Mutational analysis of a minibinder modelled against CdiI

A phenylalanine in a loop was the most distinctive residue of the site studied on CdiI, a ribonuclease toxin immunity protein from Eubacteriales. The starting design was a helical minibinder of 93 residues. All structures and outcomes were computational predictions, and none was measured experimentally.

Target sequence: MRVSEEKEKYLKLYFEYICFLGELEIGAVKQMAQSKGQGAEYISCSFDPEDEDYKEGYVTLLFWKPADDEDTMIFIENSLFYERLLEVCNAHITKNSNDKELLDGYLNQIKKDLKIS

Starting design: SEVREIALELLEKVKNDEMPLEVTRQALFKMLMILRMEKVANIPFEDVIDVEDMSYEELKEVFEEVVEIISKNPEMEEKLKDVLEKVKAAIKQ

Backbone model:
């Protein structure tokens, strides 16, 4: 196992979790924009400086049992996380153009919170 | 039940090569994660992520196993309903 392989695995898993058949869970992106993170019962992301697990420059992905076989914390560079989020949102918008203005707004807020120029 | 009937209908479509490969993969990923999170079946995490690399023949076998788990655990029907209905709708279009 290598660190980059583990990061890619969990990053892919996170986004597969919030999407289904090309449809994005818009509420997840809304929560990211409003709360600097998004959480379901066993799978979450966070980039809130007030969280204990915060690491400057990174989005923290958390996978709790039983979502993973072990409780797992993965740090994803802000730019990589945002790039993947942008890809997922744009794919959604292609099929659901009425959501464009809403998602673009959330993406702009997240970009600010991740300090991406 | 209605959910079980949808699951059996989709299984027949999978067996008859009438369900697109990518739709089958995404459906199985979601259902396996739900079954895992609800602790209904002892499904290793590695098996969930391996769905991405499975052949269509392997996906058919996993789909049949999932349907069997649903049949043995009627309480899971409500939890899997949205996934199964979305898959059914996706393959009609």
């Amino acid at each position: 196992m290598r660190v980059s392989e583990e990061k890619e695995k969990y990053l892919k898993l996170y986004f597969e979790y919030i999407c289904f058949l090309g449809e994005l869970e818009i509420g997840a992106v809304k929560q990211m924009a409003q709360s600097k993170g998004q959480g379901a019962e066993y799978i979450s992301c966070s980039f809130d400086p007030e969280d204990e697990d915060y690491k400057e420059g990174y989005v923290t992905l958390l996978f709790w049992k039983p979502a993973d076989d072990e409780d797992t914390m993965i740090f994803i560079e802000n730019s990589l996380f945002y790039e993947r989020l942008l890809e997922v949102c744009n794919a959604h918008i292609t099929k659901n153009s009425n959501d464009k203005e809403l998602l673009d707004g959330y993406l702009n807020q997240i970009k600010k919170d991740l300090k991406i120029s | 039940s209605e959910v079980r009937e949808i699951a059996l209908e989709l299984l027949e479509k999978v067996k008859n090569d009438e369900m697109p490969l990518e739709v089958t993969r995404q459906a199985l990923f979601k259902m396996l994660m739900i079954l895992r999170m609800e602790k209904v079946a002892n499904i290793p995490f590695e098996d969930v992520i391996d769905v991405e690399d499975m052949s269509y023949e392997e996906l058919k076998e996993v789909f049949e196993e999932v349907v069997e788990i649903i049949s043995k655990n009627p309480e899971m029907e409500e939890k899997l309903k949205d996934v199964l209905e979305k898959v059914k709708a996706a393959i009609k279009q």

Binder helices 2 and 5 met that residue, Phe20, and helix 2 also reached its neighbour Leu21. Helices 2 and 3 extended over the target's helical stretch from Lys9 to Tyr17 and its loop from Pro66 to Asp69. Each variant added one mutation to the current lead, initially the starting design.

(1) F45I replaced a phenylalanine in binder helix 3 that rested against target Tyr10, Leu13, Ala67 and Asp68, with a backbone hydrogen bond to Asp69. Predicted binding was essentially unchanged, and the lead stood. Isoleucine gave up Tyr10 and Ala67 but kept the other contacts, while binder Glu46 gained a salt bridge to target Lys9. An aromatic ring appeared dispensable here.

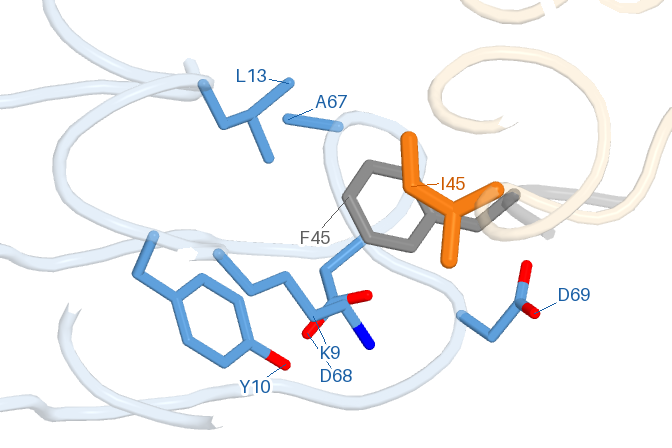
F45I, with the old side chain in gray, the new one in orange and target residues, including Tyr10, Leu13 and Asp69, in blue. Here and below, any dashes link polar atoms that lie close in one sampled model; only those that persist from model to model count as bonds in the text.

(2) F45D put an aspartate in place of the same phenylalanine, between target Leu13 and the Ala67 to Asp69 loop. Predicted affinity fell, and the binder could not be placed reliably. A short carboxylate probably could not supply the nonpolar packing that isoleucine had, and may have been repelled by target Asp68 and Asp69.

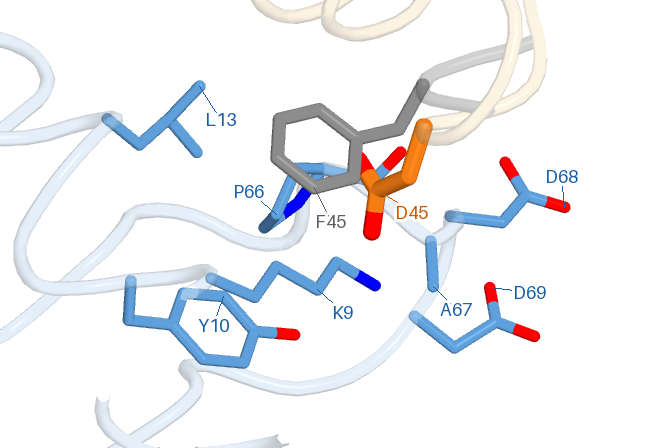
F45D beside target Tyr10, Leu13, Asp68 and Asp69.

(3) V87S exchanged a helix 5 valine, which lay against target Phe20, for serine. The mutation was predicted to be damaging, and no dependable binding mode emerged. A small hydroxyl-bearing side chain was presumably a poor partner for the aromatic ring.

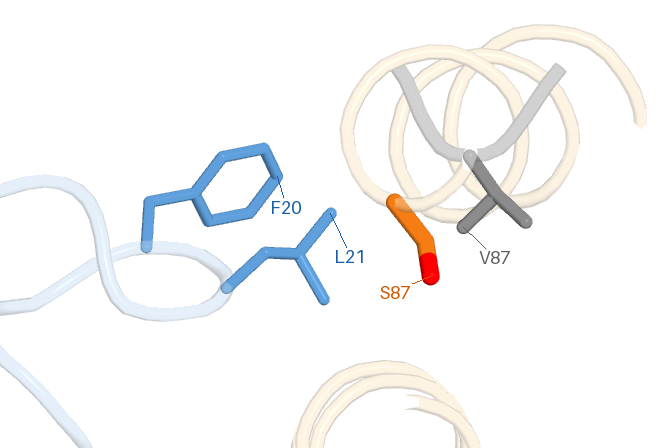
V87S near target Phe20 and Leu21.

(4) M37F altered a helix 2 methionine in contact with target Tyr42, Ile43 and Ala67. It was predicted to be tolerated but was not adopted. Phenylalanine reached the same residues, suggesting that this patch had room for a ring without rewarding it.

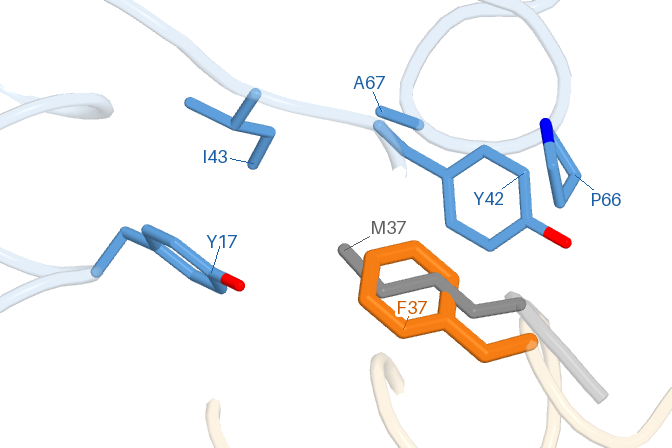
M37F with target Tyr42, Ile43 and Ala67.

(5) A90R lengthened a helix 5 alanine that only grazed target Leu21. Predicted affinity stayed about level, leaving the lead in place. Arginine remained just as peripheral, which probably explained the indifference, although binder Val87 lost its packing against target Phe20.

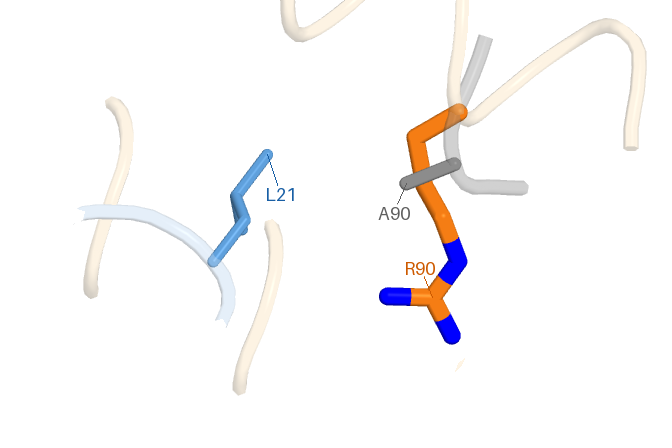
A90R beside target Leu21.

(6) M37I substituted isoleucine for the methionine that touched target Tyr42, Ile43 and Ala67. Predicted binding was again about the same, and the lead was retained. Isoleucine kept Tyr42 and Ala67 but missed Ile43, and binder Phe45 lost its backbone hydrogen bond to target Asp69. Neither lost contact seemed essential.

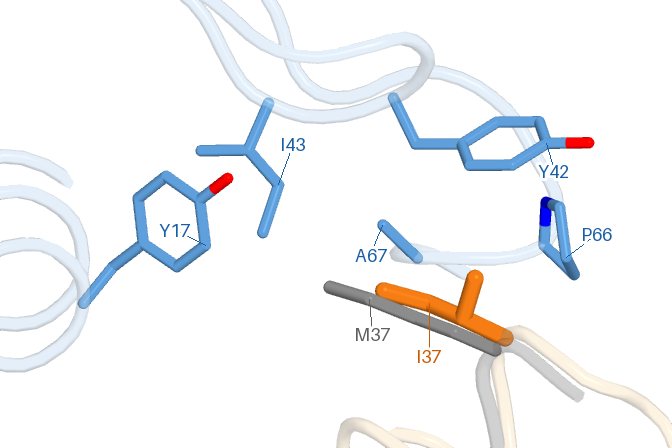
M37I with target Tyr42, Ile43 and Ala67.

(7) R36K changed a helix 2 arginine that hydrogen-bonded to the backbone of target Pro66, Ala67 and Asp68, packed against Asp68 and formed a salt bridge with Asp69. Predicted affinity rose sharply, and this variant became the current lead. Lysine kept the salt bridge and the Pro66 hydrogen bond and now lay along Pro66, Ala67 and Asp68. Elsewhere, binder Met37 lost target Ile43 and binder Phe45 lost target Ala67. The slimmer cation may have fitted the acidic loop more closely, outweighing the hydrogen bonds it gave up.

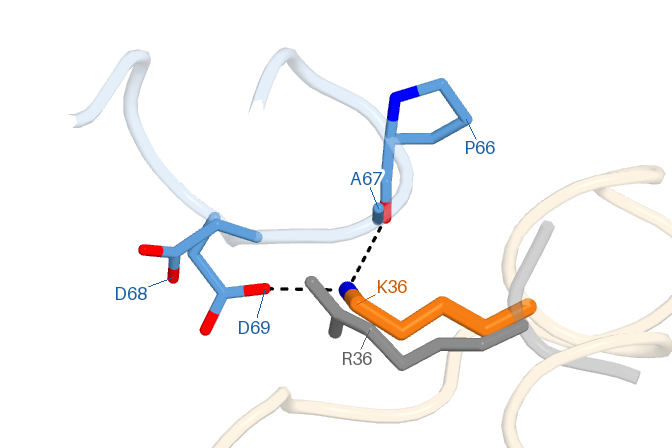
R36K at the target loop from Pro66 to Asp69.

(8) K86Q removed the charge from a helix 5 lysine that, in the current lead, packed against target Phe20 and paired with Glu25. Predicted binding was reduced. Glutamine still touched Phe20, but the salt bridge disappeared, as did a hydrogen bond from binder Lys30 to the target Cys19 backbone. The missing positive charge was the likeliest cause.

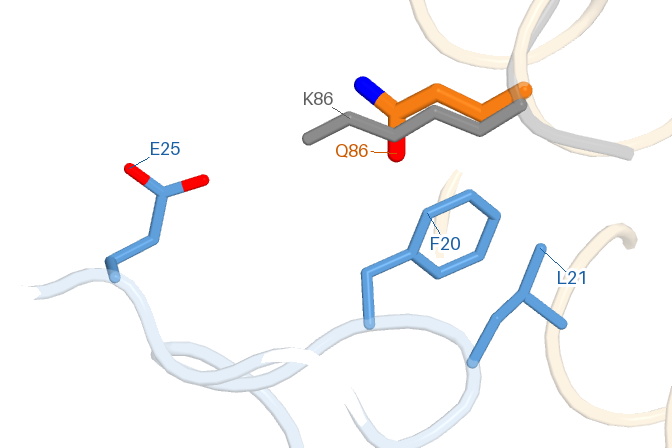
K86Q near target Phe20, Leu21 and Glu25.

(9) M37I was tested on the lead carrying Lys36, where the methionine touched target Tyr42 and Ala67. The mutation was predicted to be tolerated and was not carried forward. Isoleucine preserved both contacts, and binder Glu52 gained packing against target Lys12. Position 37 thus seemed to accept nonpolar side chains of quite different shapes.

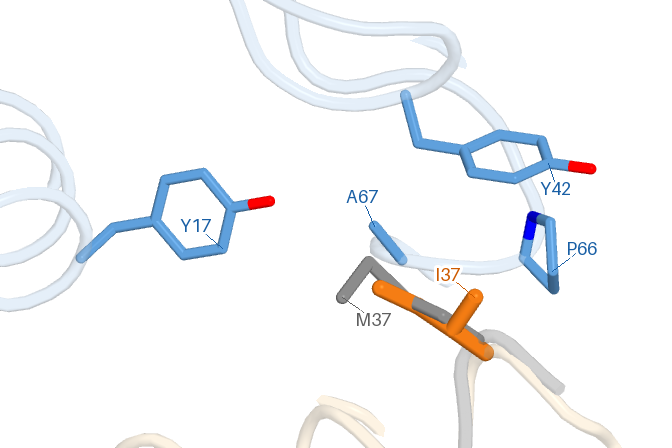
M37I with target Tyr17, Tyr42 and Ala67.

(10) K39H replaced a lysine in a binder loop that leaned on target Pro66. Predicted affinity fell. Histidine also packed against Pro66, so the contacts did not account for the result. Loss of positive charge near the acidic target loop was one possibility.

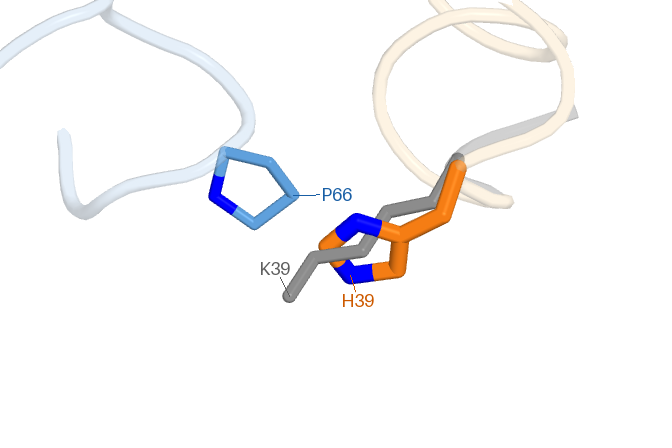
K39H beside target Pro66.

(11) F29E introduced glutamate in place of a helix 2 phenylalanine that covered target Leu13 and Glu16. The mutation was predicted to be severely damaging, and the complex could not be modelled with confidence. It probably removed nonpolar cover from Leu13 while setting one negative charge against another at Glu16.

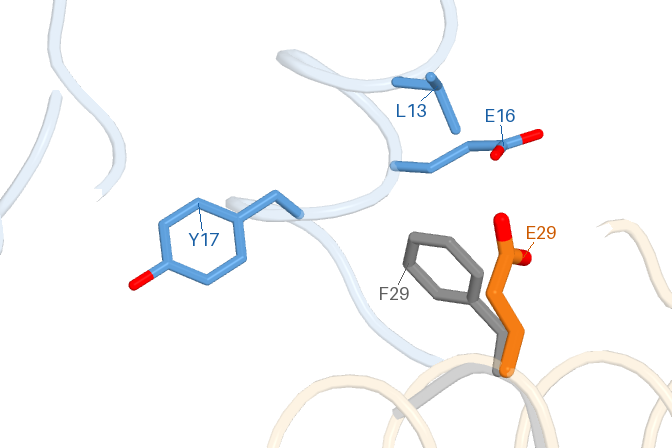
F29E overlaid on the current lead's pose, with target Leu13, Glu16 and Tyr17.

(12) V87G removed the valine side chain that rested on target Phe20. Predicted binding was reduced. Glycine made only marginal contact with Phe20 and Leu21, and new packing between binder Ala90 and target Leu21 did not compensate. Together with the serine variant, this suggested a need for nonpolar bulk at position 87, though glycine may also have loosened the helix.

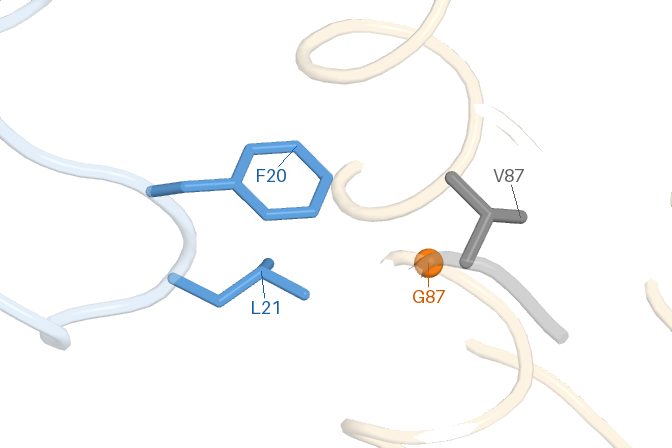
V87G near target Phe20 and Leu21.

(13) A27P placed proline in helix 2, at an alanine that just brushed target Phe20. Predicted affinity declined. Proline made only glancing contact with Phe20 and Leu21. Binder Lys30 lost its hydrogen bond to the target Cys19 backbone, while binder Glu52 gained packing against target Lys12. Because proline cannot donate a backbone hydrogen bond, it may have distorted this central helix.

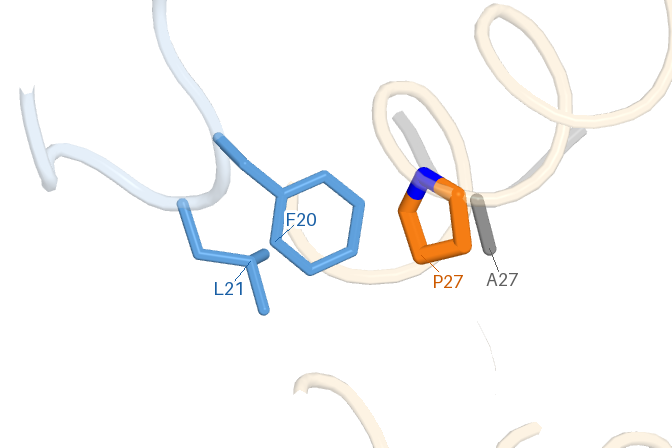
A27P near target Phe20 and Leu21.

(14) F29L exchanged the phenylalanine over target Leu13 and Glu16 for leucine. Predicted binding was improved, and the variant became the current lead, retaining Lys36. Leucine kept both contacts, while binder Met33 now reached target Leu13 and binder Glu52 packed against target Lys12. Binder Gln26 lost its packing on target Phe20, and binder Lys30 its bond to target Cys19. A smaller side chain that, unlike glutamate, remained nonpolar may have let neighbouring residues settle closer to the target helix.

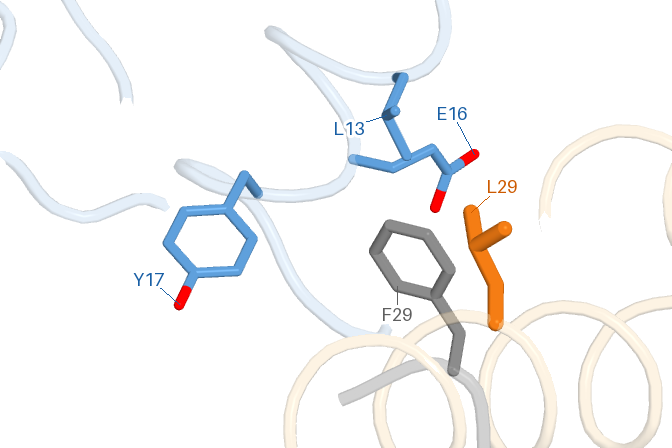
F29L with target Leu13, Glu16 and Tyr17.

(15) I49Q made a polar substitution at a helix 3 isoleucine that packed against target Lys9. Predicted affinity fell steeply, and no reliable pose was obtained. Isoleucine may have shielded the hydrocarbon stem of Lys9 or supported the binder's own fold, roles less suited to glutamine.

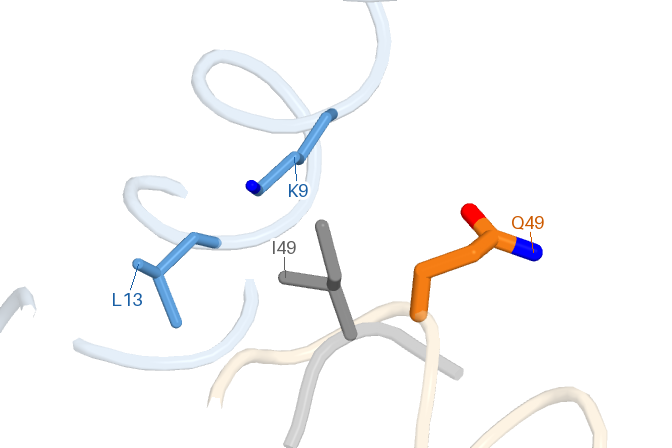
I49Q near target Lys9 and Leu13.

(16) K30R changed a helix 2 lysine that hydrogen-bonded to the backbone of target Tyr17 and lay against Phe20. The mutation was predicted to be advantageous and joined Leu29 and Lys36 in the current lead. Arginine kept those contacts and added a hydrogen bond to the Glu16 backbone and packing against Tyr17, although binder Leu29 lost target Glu16. Its long reach and broad guanidinium group probably allowed it to engage both backbone carbonyls while lying against the aromatic residues.

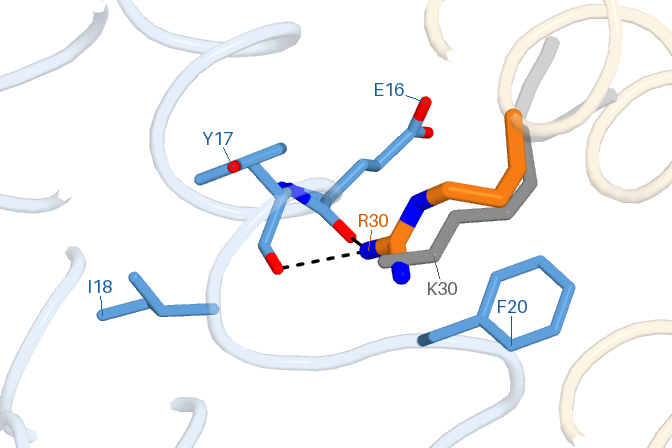
K30R with target Glu16, Tyr17 and Phe20.

(17) I49Q was examined on the lead carrying Arg30, where the isoleucine only skimmed target Glu6 and Lys9. Predicted binding was reduced, though less drastically than before. Glutamine made faint contact with Lys9 and Tyr10. Such slight contacts did not explain the penalty, which may instead have reflected packing within the binder.

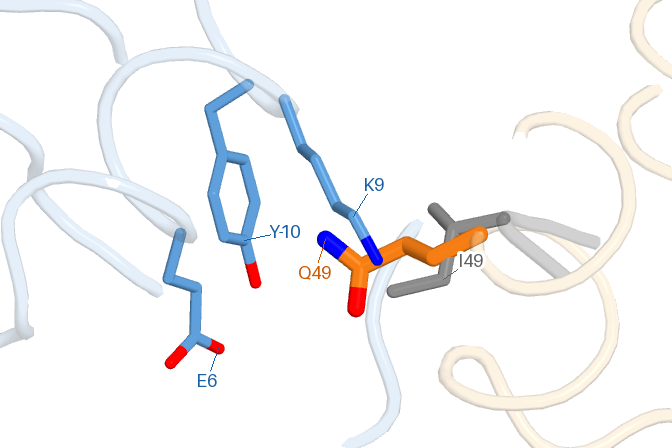
I49Q near target Glu6, Lys9 and Tyr10.

(18) R30H replaced the arginine that hydrogen-bonded to the backbone of target Glu16 and Tyr17 and packed against Tyr17 and Phe20. A large fall in predicted affinity followed. Histidine kept the Glu16 bond and the Phe20 contact but lost both interactions with Tyr17. Binder Gln26 regained target Phe20, and binder Glu52 no longer lay close to the like-charged target Glu16, yet neither change compensated. Shorter and mostly neutral, histidine apparently lacked the reach and charge of lysine and arginine.

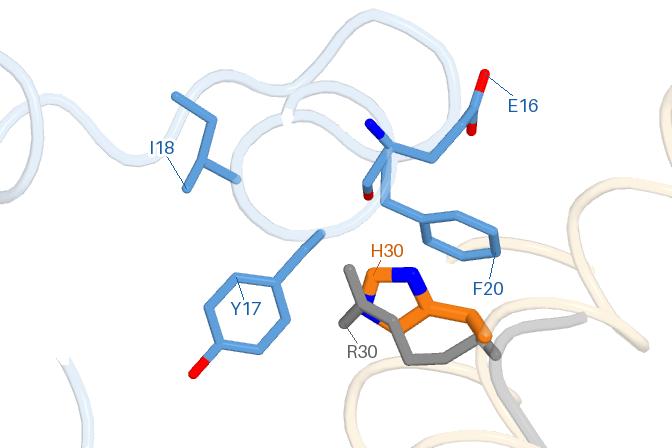
R30H with target Glu16, Tyr17 and Phe20.

The best design overall was variant 16, which combined R36K, F29L and K30R. Its interface was modelled with confidence, and its predicted binding was greatly improved over the starting design.

Final design: SEVREIALELLEKVKNDEMPLEVTRQALLRMLMILKMEKVANIPFEDVIDVEDMSYEELKEVFEEVVEIISKNPEMEEKLKDVLEKVKAAIKQ

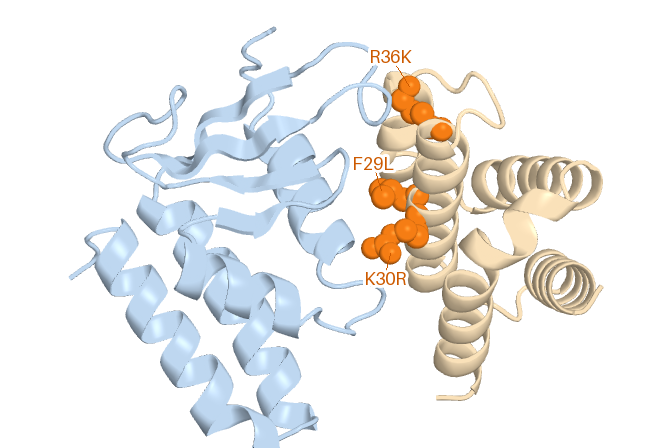
The final complex, with the target in pale blue, the binder in pale orange and the side chains that differ from the start as orange spheres.

The predictions favored a binder that combined well-placed positive charges with nonpolar packing. At binder position 36, lysine suited the target's Pro66 to Asp69 loop much better than arginine. At position 30, arginine was preferred, bonding to the backbone of target Glu16 and Tyr17 beside Phe20. Lysines were also worth keeping at positions 39 and 86, near target Pro66 and Phe20 respectively.

For nonpolar packing, the models favored leucine at binder position 29 over target Leu13, valine at 87 against Phe20, phenylalanine or isoleucine at 45, and isoleucine at 49. Position 37 accepted each nonpolar residue tried, and peripheral position 90 tolerated arginine. The substitutions the predictions argued against were acidic residues at 29 and 45, histidine at 30 and 39, glutamine at 49 and 86, serine or glycine at 87, and proline at 27 in helix 2.